# Recognizing the ribonuclease P protein of Streptococcus pneumoniae

A phenylalanine projects from a helix of the Streptococcus pneumoniae ribonuclease P protein component, beside strands bearing aromatic and aliphatic side chains. Lysines and arginines border this nonpolar patch, the site addressed here by an 89-residue minibinder. All structures and changes in binding come from computation, with none measured by experiment.

Target sequence: MKKNFRVKREKDFKAIFKEGTSFANRKFVVYQLENQKNHFRVGLSVSKKLGNAVTRNQIKRRIRHIIQNAKGSLVEDVDFVVIARKGVETLGYAEMEKNLLHVLKLSKIYREGNGSEKETKVD

Starting binder sequence: QKYEVSLIDVPLPIVDENGDILILLLALSVIENGEPVEVFANIYPEGDKLIPRHFYANGEEIDMSENAEEIAEIVESVKDYPPDEIEEL

A model of the two together, with the target as the first chain:
């Protein structure tokens, strides 16, 4: 009887979508909800319609890398889900990074202060 | 009807481990005075129906009540679109 294991994981993602705050730009959607942990947790969705397995794995790898590189600038008491949208498969790494950090900034997960940069017009 | 609404991106039904819908995400083009406006819709399961609850344009939540019928027709047309699961990082 492993219902507790499934419900526990399912409960976390259900809570994010039902009670969390959402934001989107042209390339990404982010849903987020405060957690009571000392670290963030990240879910990722890349639709099968964005490409074959090779393409989708490349997108996932790039998203993971962008998040890892931004780790020091991310809020730590949040669960969030990154959802890739149509068009992400056409982006180079730098443009993907700009779009992902932009939506994370709008959702208040990414804090720009450490970069000491002005906001970009792509925000 | 002065406004046209159409789907402009892959419908994204996201499900839990049991295959139950958590959310349906749509990207819509809304023609307003001859100009397309992109609208992102969040559609939630409520009972046996899928109910649009939130709509976003240009980073801000907007009211789409004037297009409710057109949006409901789009939701019906894509409700059986193959779902995707969430992967943990």
């Amino acid at each position: 009887m492993k219902k507790n294991f499934r419900v526990k994981r399912e409960k976390d993602f259900k809570a994010i979508f039902k009670e969390g705050t959402s934001f989107a730009n042209r390339k990404f959607v982010v849903y987020q909800l405060e957690n009571q942990k000392n670290h963030f947790r990240v879910g990722l969705s890349v639709s099968k319609k964005l490409g074959n397995a090779v393409t989708r794995n490349q997108i996932k790898r790039r998203i993971r890398h962008i998040i890892q590189n931004a780790k020091g600038s991310l809020v730590e008491d949040v669960d969030f889900v990154v959802i890739a949208r149509k068009g992400v498969e056409t982006l180079g790494y730098a443009e993907m990074e700009k779009n992902l950090l932009h939506v994370l900034k709008l959702s208040k997960i990414y804090r720009e202060g450490n970069g000491s940069e002005k906001e970009t017009k792509v925000d | 009807q002065k406004y046209e609404v159409s789907l402009i991106d892959v419908p994204l039904p996201i499900v839990d481990e049991n295959g139950d819908i958590l959310i349906l995400l749509l990207a819509l083009s809304v023609i307003e005075n001859g100009e397309p406006v992109e609208v992102f819709a969040n559609i939630y399961p409520e009972g046996d129906k899928l109910i649009p609850r939130h709509f976003y344009a240009n980073g801000e939540e907007i009211d789409m009540s004037e297009n409710a019928e057109e949006i409901a027709e789009i939701v019906e047309s894509v409700k059986d679109y193959p779902p995707d699961e969430i992967e943990e990082l």

That phenylalanine is target Phe17. The binder's strands cover it and target Tyr31, while the binder's C-terminal tail runs along the target strand containing Val42 and Leu44. Each candidate carries one or more swaps and is compared with the working design, the best so far.

## The tail's backbone pairing

The swaps p.Glu87Asp and p.Leu89Ser give a predicted loss. Binder Glu87 and Leu89 form backbone hydrogen bonds with target Leu44 and Val42. The glutamate also pairs with target Lys60 and Arg64, and the leucine rests against target Val42, Leu44 and Arg64. The candidate cannot be placed reliably, and either the acid's shorter reach or the missing nonpolar bulk could be responsible.

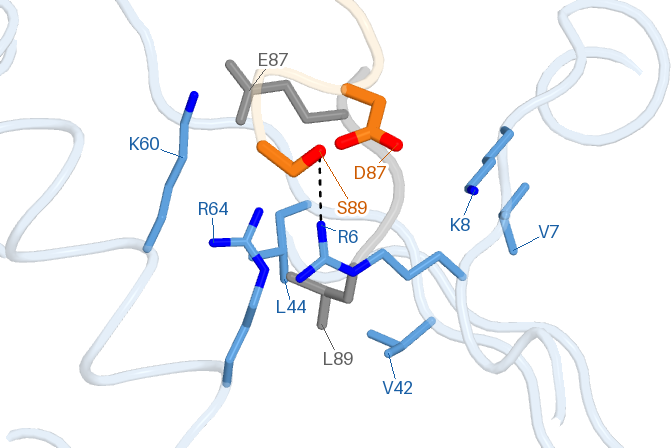
The swaps p.Glu87Asp and p.Leu89Ser, with old side chains gray, new ones orange, and target residues including Val42, Leu44, Lys60 and Arg64 blue. Only one of the repeated predictions is pictured each time, with dashes for its possible hydrogen bonds; the text goes by what most predictions agree on, which may be fewer bonds.

## The sheet and its rim

On the binder's third strand, p.Phe40Leu leaves predicted affinity about the same and is not kept. Phenylalanine touches target Ala24, Asn25 and Arg85, whereas leucine meets target Val29. One nonpolar contact apparently substitutes for others.

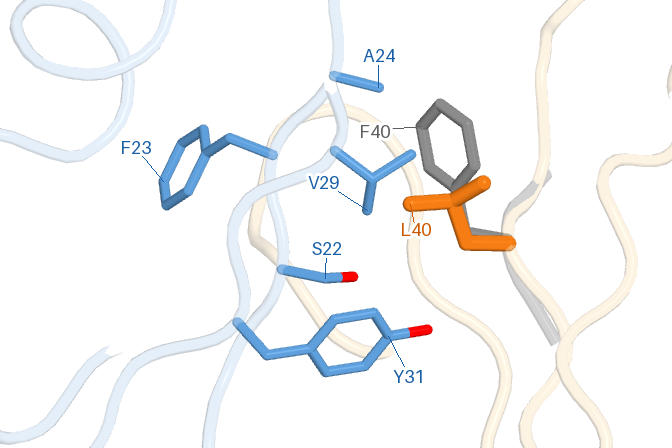
The swap p.Phe40Leu near target Ala24, Val29 and Tyr31, with the old binder overlaid on the new pose.

Further along that strand, p.Asn42Gly makes a poorer predicted binder. Asparagine hydrogen-bonds to target Ser22 and Tyr31 and lies against the tyrosine. Glycine has no side chain for this and may loosen the strand, though its modelled pose is too uncertain to tell.

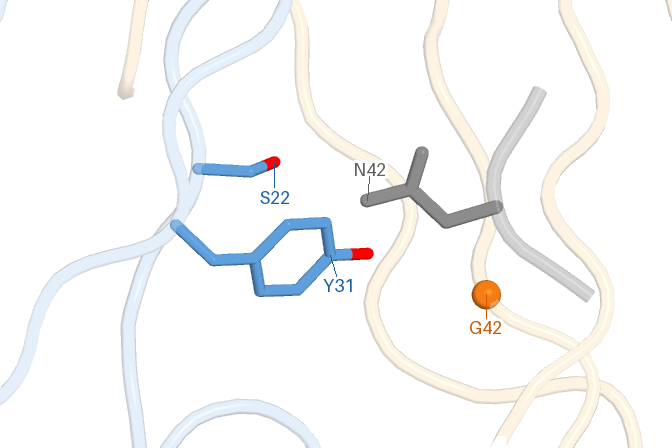
The swap p.Asn42Gly beside target Ser22 and Tyr31.

Combining p.Asp16Arg and p.Phe40Gln is inferior by the score. Binder Asp16, in a loop, sits close to the like charge of target Glu10 but forms a salt bridge with target Lys14. Arginine reverses both charge relationships, while glutamine puts a polar group where the ring meets target Ala24. No dependable pose emerges to separate these effects.

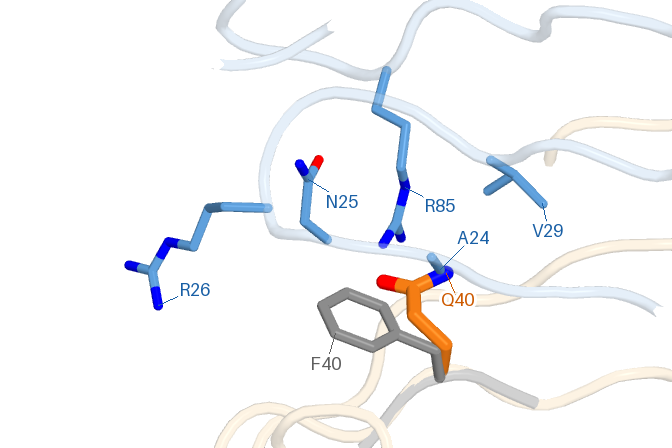
The swap p.Phe40Gln near target Ala24, Asn25 and Arg85, with the candidate overlaid on the earlier pose.

With p.Asp9Pro and p.Glu38Asp, predicted affinity is lower. These acids, on the binder's first and third strands, pair with target Arg85 and Arg26 respectively. Proline removes a charge and generally suits strands poorly, and aspartate has less reach than glutamate. Either could matter, but the new contacts are uncertain.

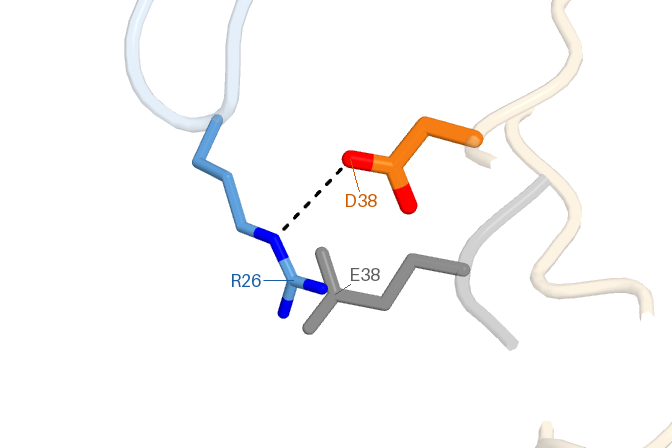
The swap p.Glu38Asp beside target Arg26.

The candidate bearing p.Tyr81Gln is predicted to bind more weakly. This binder loop tyrosine leans on target Lys49, and a ring plausibly supports lysine's long chain better than an amide does. The model finds no convincing placement, and the starting sequence remains the working design.

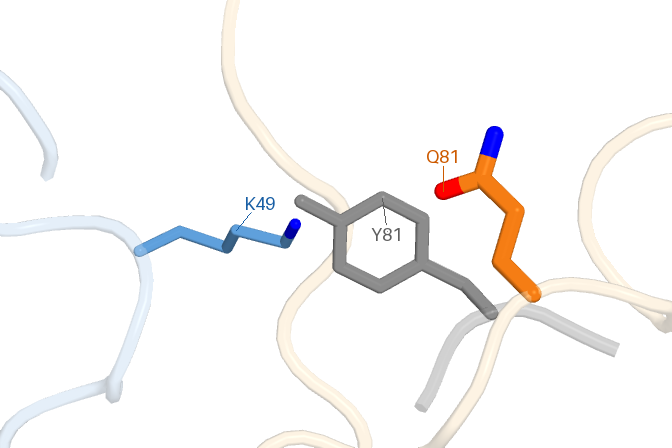
The swap p.Tyr81Gln beside target Lys49, with the candidate overlaid on the earlier pose.

On the first strand, p.Pro11Asp and p.Pro13Lys bring a predicted gain. Neither proline has a lasting target contact, nor does the new Lys13. Binder Asp11 takes over the salt bridge to target Arg85 from binder Asp9, which now pairs with target Lys49, and binder Val10 adds a backbone hydrogen bond to that lysine. Better charge pairing or a more regular strand may explain the result. Both swaps enter the working design.

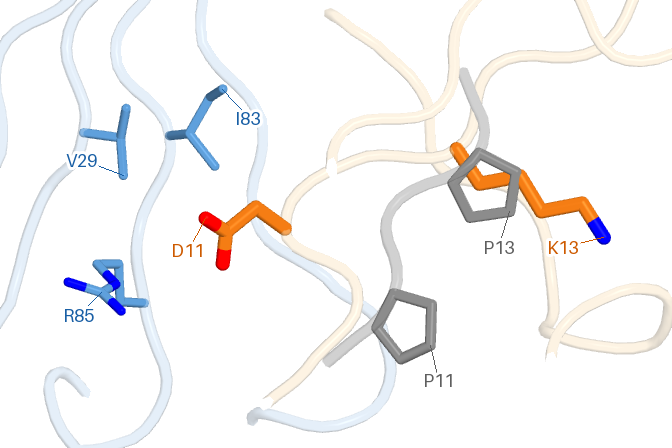
The swaps p.Pro11Asp and p.Pro13Lys with target Val29, Ile83 and Arg85, the old binder overlaid on the new pose.

## The tail and the first two strands

Together, p.Glu87Trp and p.Leu89Gln yield a poorer predicted binder. Tryptophan only grazes target Phe13 and Leu44, giving up the backbone bond to Leu44 and the salt bridge to target Lys60. Glutamine trades leucine's nonpolar contacts and its pairing with target Val42 for a backbone hydrogen bond to target Arg64. The binder shifts, suggesting that the tail helps to position it.

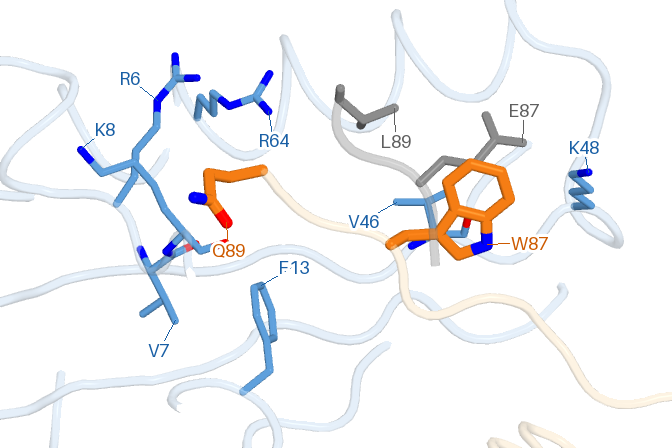
The swaps p.Glu87Trp and p.Leu89Gln near target Arg6, Phe13 and Arg64, with the old binder overlaid on the new pose.

The pair p.Ile23Leu and p.Ile86Val is about level by the score and is set aside. On the second strand, binder Leu23 keeps contact with target Phe17 but lets go of target Lys14. In the tail, valine retains target Phe13 and Gly43 while losing Phe17 and Val81. Modest aliphatic changes seem tolerable here.

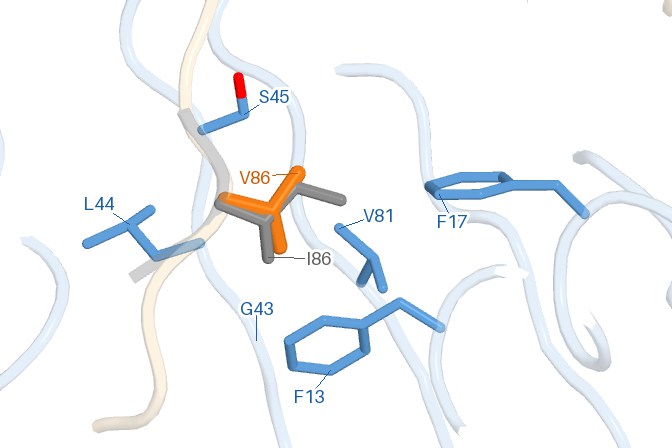
The swap p.Ile86Val among target Phe13, Phe17, Gly43 and Val81.

A predicted loss follows p.Asp11Trp with p.Leu89Asp. Tryptophan lies against target Arg85 and Lys86 in place of the salt bridge. Aspartate leaves the leucine's seat at target Val42, Leu44 and Arg64 and merely brushes target Arg6 and Lys8. Binder Ile86 also loses contacts and binder Glu87 its backbone bond, as though a charge at this nonpolar seat peels the tail away.

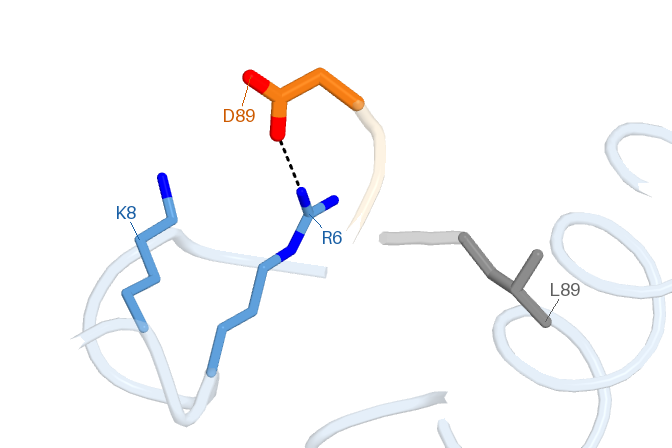
The swap p.Leu89Asp near target Arg6 and Lys8, with the old binder overlaid on the new pose.

When p.Asp11Trp accompanies p.Glu87Thr, predicted affinity is essentially unchanged, and neither is kept. Tryptophan rests on target Val29 and Arg85. Threonine forfeits the salt bridge to target Lys60 but preserves the backbone bond to target Leu44, while binder Leu89 loses its bond to target Val42 and reaches target Ile67. Since tryptophan is tolerated here, binder Asp89 is the likelier cause of the preceding loss.

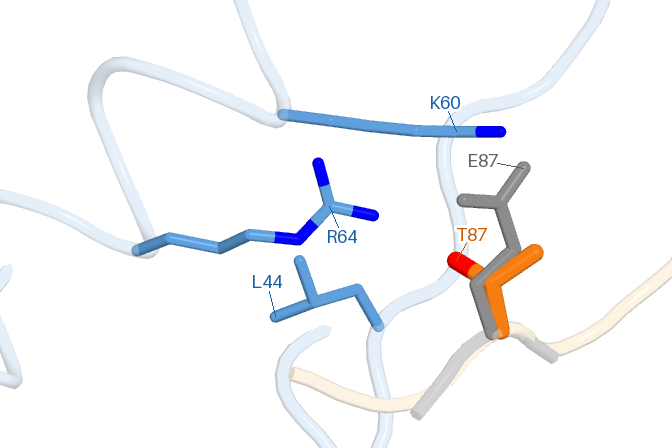
The swap p.Glu87Thr beside target Leu44, Lys60 and Arg64.

By the score, p.Ile86Tyr is inferior. Tyrosine still meets target Phe13 and Phe17 but lacks isoleucine's contacts with target Gly43 and Val81. Binder Leu89 loses its backbone bond to target Val42, and binder Asn42 no longer lies against target Tyr31. The ring may be too bulky, and a new salt bridge from binder Glu17 to target Lys14 does not make up the difference.

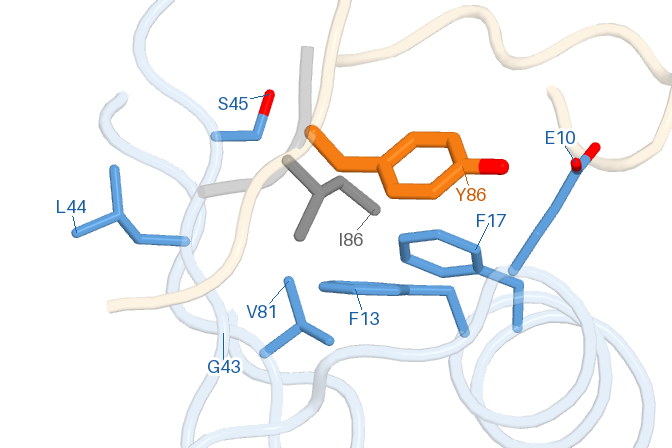
The swap p.Ile86Tyr among target Phe13, Phe17, Gly43 and Val81.

The combination of p.Val10Glu and p.Ile23Val is predicted to bind more weakly. Binder Glu10 hardly reaches target Lys49, losing the backbone bond there, and binder Val23 exchanges target Lys14 for Tyr31 while keeping Phe17. The pose moves, making new hydrogen bonds but breaking the salt bridges from binder Asp9 and Glu38 to target Lys49 and Arg85. An acid placed near a lysine need not pair with it.

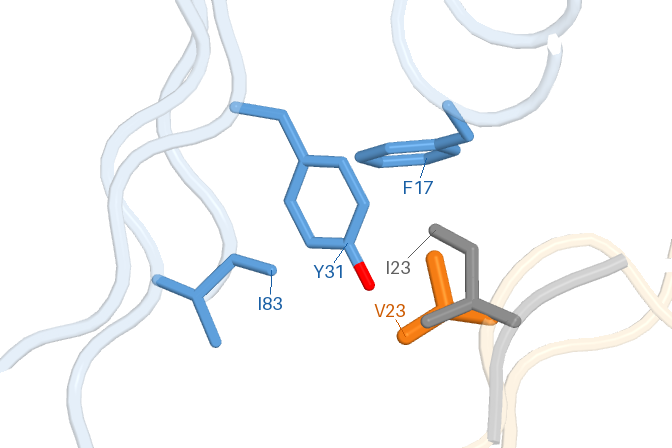
The swap p.Ile23Val near target Phe17, Tyr31 and Ile83, with the old binder overlaid on the new pose.

## The aromatic patch and the tail's acids

The swap p.Asn42Leu produces a large predicted gain and joins the working design. Asparagine hydrogen-bonds to target Tyr31 and the backbone of target Phe17, whereas leucine nestles against both residues. Binder Ala57 gains a backbone bond with target Ala24, and binder Phe40 meets target Arg85. Covering the aromatic patch appears to be worth more than the polar bonds surrendered, which also fits the loss with glycine.

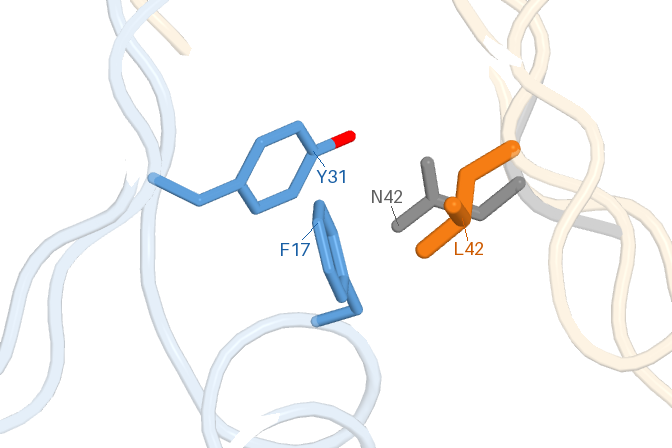
The swap p.Asn42Leu beside target Phe17 and Tyr31.

In the tail, p.Glu87Leu makes a far poorer predicted binder. The backbone bond to target Leu44 and the salt bridges to target Lys60 and Arg64 vanish, and leucine finds no stable partner. The pose shifts as binder Glu85 and Ile86 also lose contacts. Because the tolerated threonine is uncharged too, the loss of backbone pairing probably matters more than charge alone.

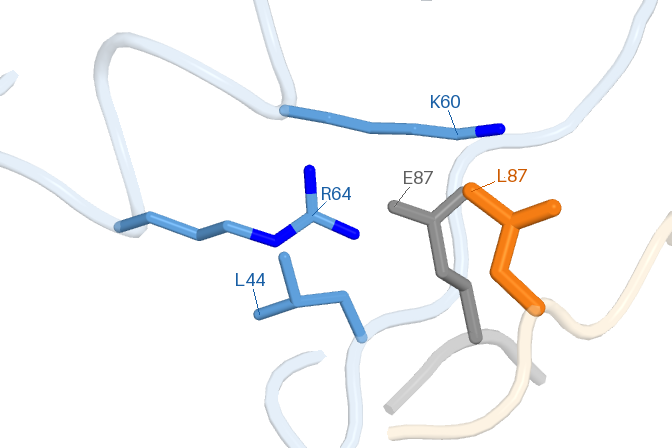
The swap p.Glu87Leu with target Leu44, Lys60 and Arg64.

Predicted affinity is lower with p.Leu42Asn and p.Pro45Arg. Asparagine recovers its hydrogen bonds to target Phe17 and Tyr31, but leucine's nonpolar contact with Phe17 goes, as does the bond from binder Ala57 to target Ala24. At binder position 45, proline skims target Lys18 and arginine skims target Lys14, so the reversal at 42 is the likelier cause.

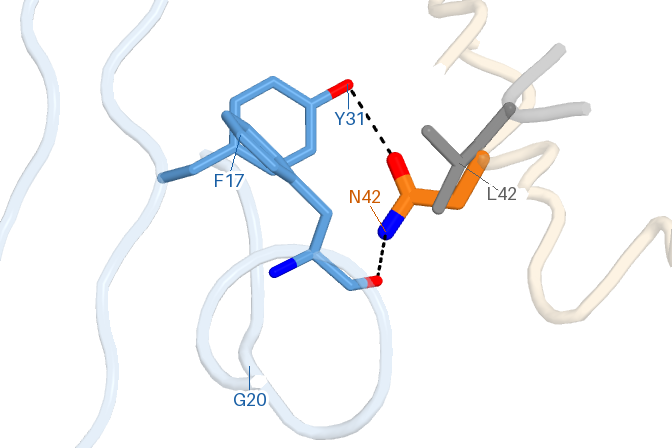
The swap p.Leu42Asn near target Phe17, Gly20 and Tyr31.

With p.Glu88Gln, the binder is predicted to bind much more weakly. In the working design this tail glutamate has only marginal contact with target Arg9 and Val42, while glutamine hydrogen-bonds to Arg9. The contacts do not explain so large a loss, though weaker attraction to a basic surface may contribute.

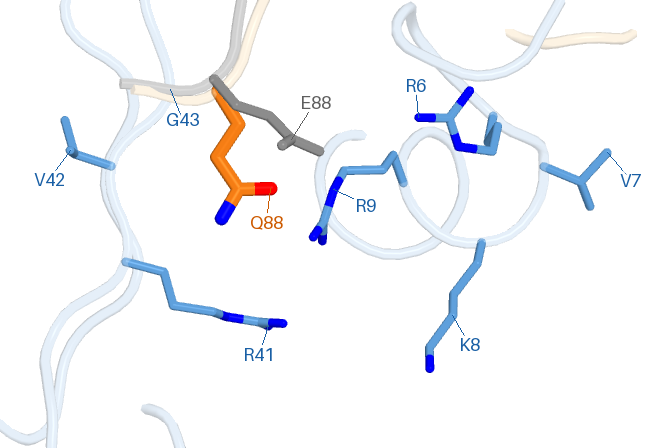
The swap p.Glu88Gln near target Arg6, Arg9 and Val42.

## The fourth strand and the helix

The candidate with p.Phe55Thr and p.Glu70Asp is superior by the score, and both swaps are kept. On the binder's fourth strand, phenylalanine and threonine alike make only glancing contact with target Ser22 and Tyr31. Neither acid at position 70, in the binder's helix, engages the target consistently. The contacts leave this gain unexplained.

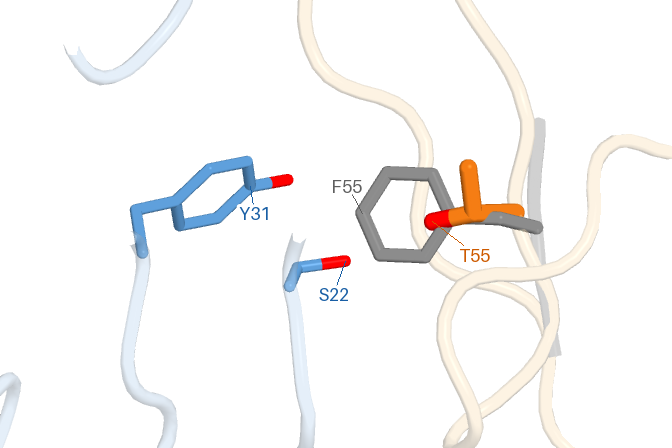
The swap p.Phe55Thr beside target Ser22 and Tyr31.

## The whole interface

The best design carries p.Pro11Asp, p.Pro13Lys, p.Asn42Leu, p.Phe55Thr and p.Glu70Asp. It is a far better predicted binder than the start, and its interface is modelled with confidence.

Final binder sequence: QKYEVSLIDVDLKIVDENGDILILLLALSVIENGEPVEVFALIYPEGDKLIPRHTYANGEEIDMSENAEDIAEIVESVKDYPPDEIEEL

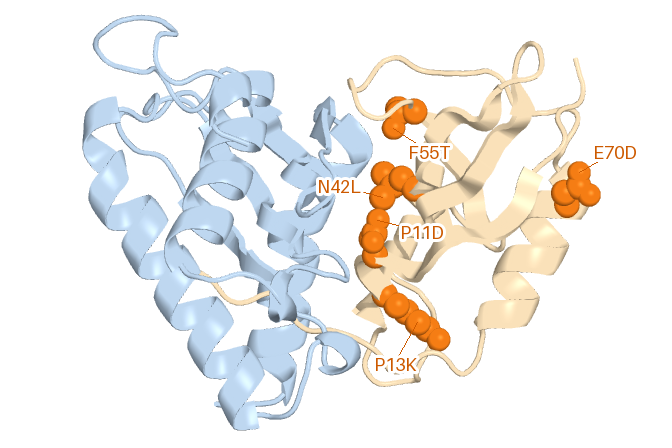
The final complex, with the target pale blue, the binder pale orange and side chains that differ from the start as orange spheres.

The predictions favor a nonpolar center over target Phe17 and Tyr31, above all leucine at binder position 42 in preference to asparagine or glycine. Binder Leu12, Ile23, Leu25 and Phe40 extend this surface, with leucine also acceptable at 40. At the rim, binder acids at 9, 11 and 38 meet target Lys49 and Arg85, although the one at 11 appears replaceable, and tyrosine at 81 is preferred to glutamine.

They also favor a tail whose backbone stays paired with the target strand at Val42 and Leu44. This calls for a branched aliphatic side chain at binder position 86, a residue at 87 that preserves the pairing, such as glutamate or threonine, glutamate at 88 and leucine at 89. The predictions argue against tyrosine at 86, leucine at 87 and glutamine at 88 and, less directly because those swaps come in pairs, against polar or charged residues at 89.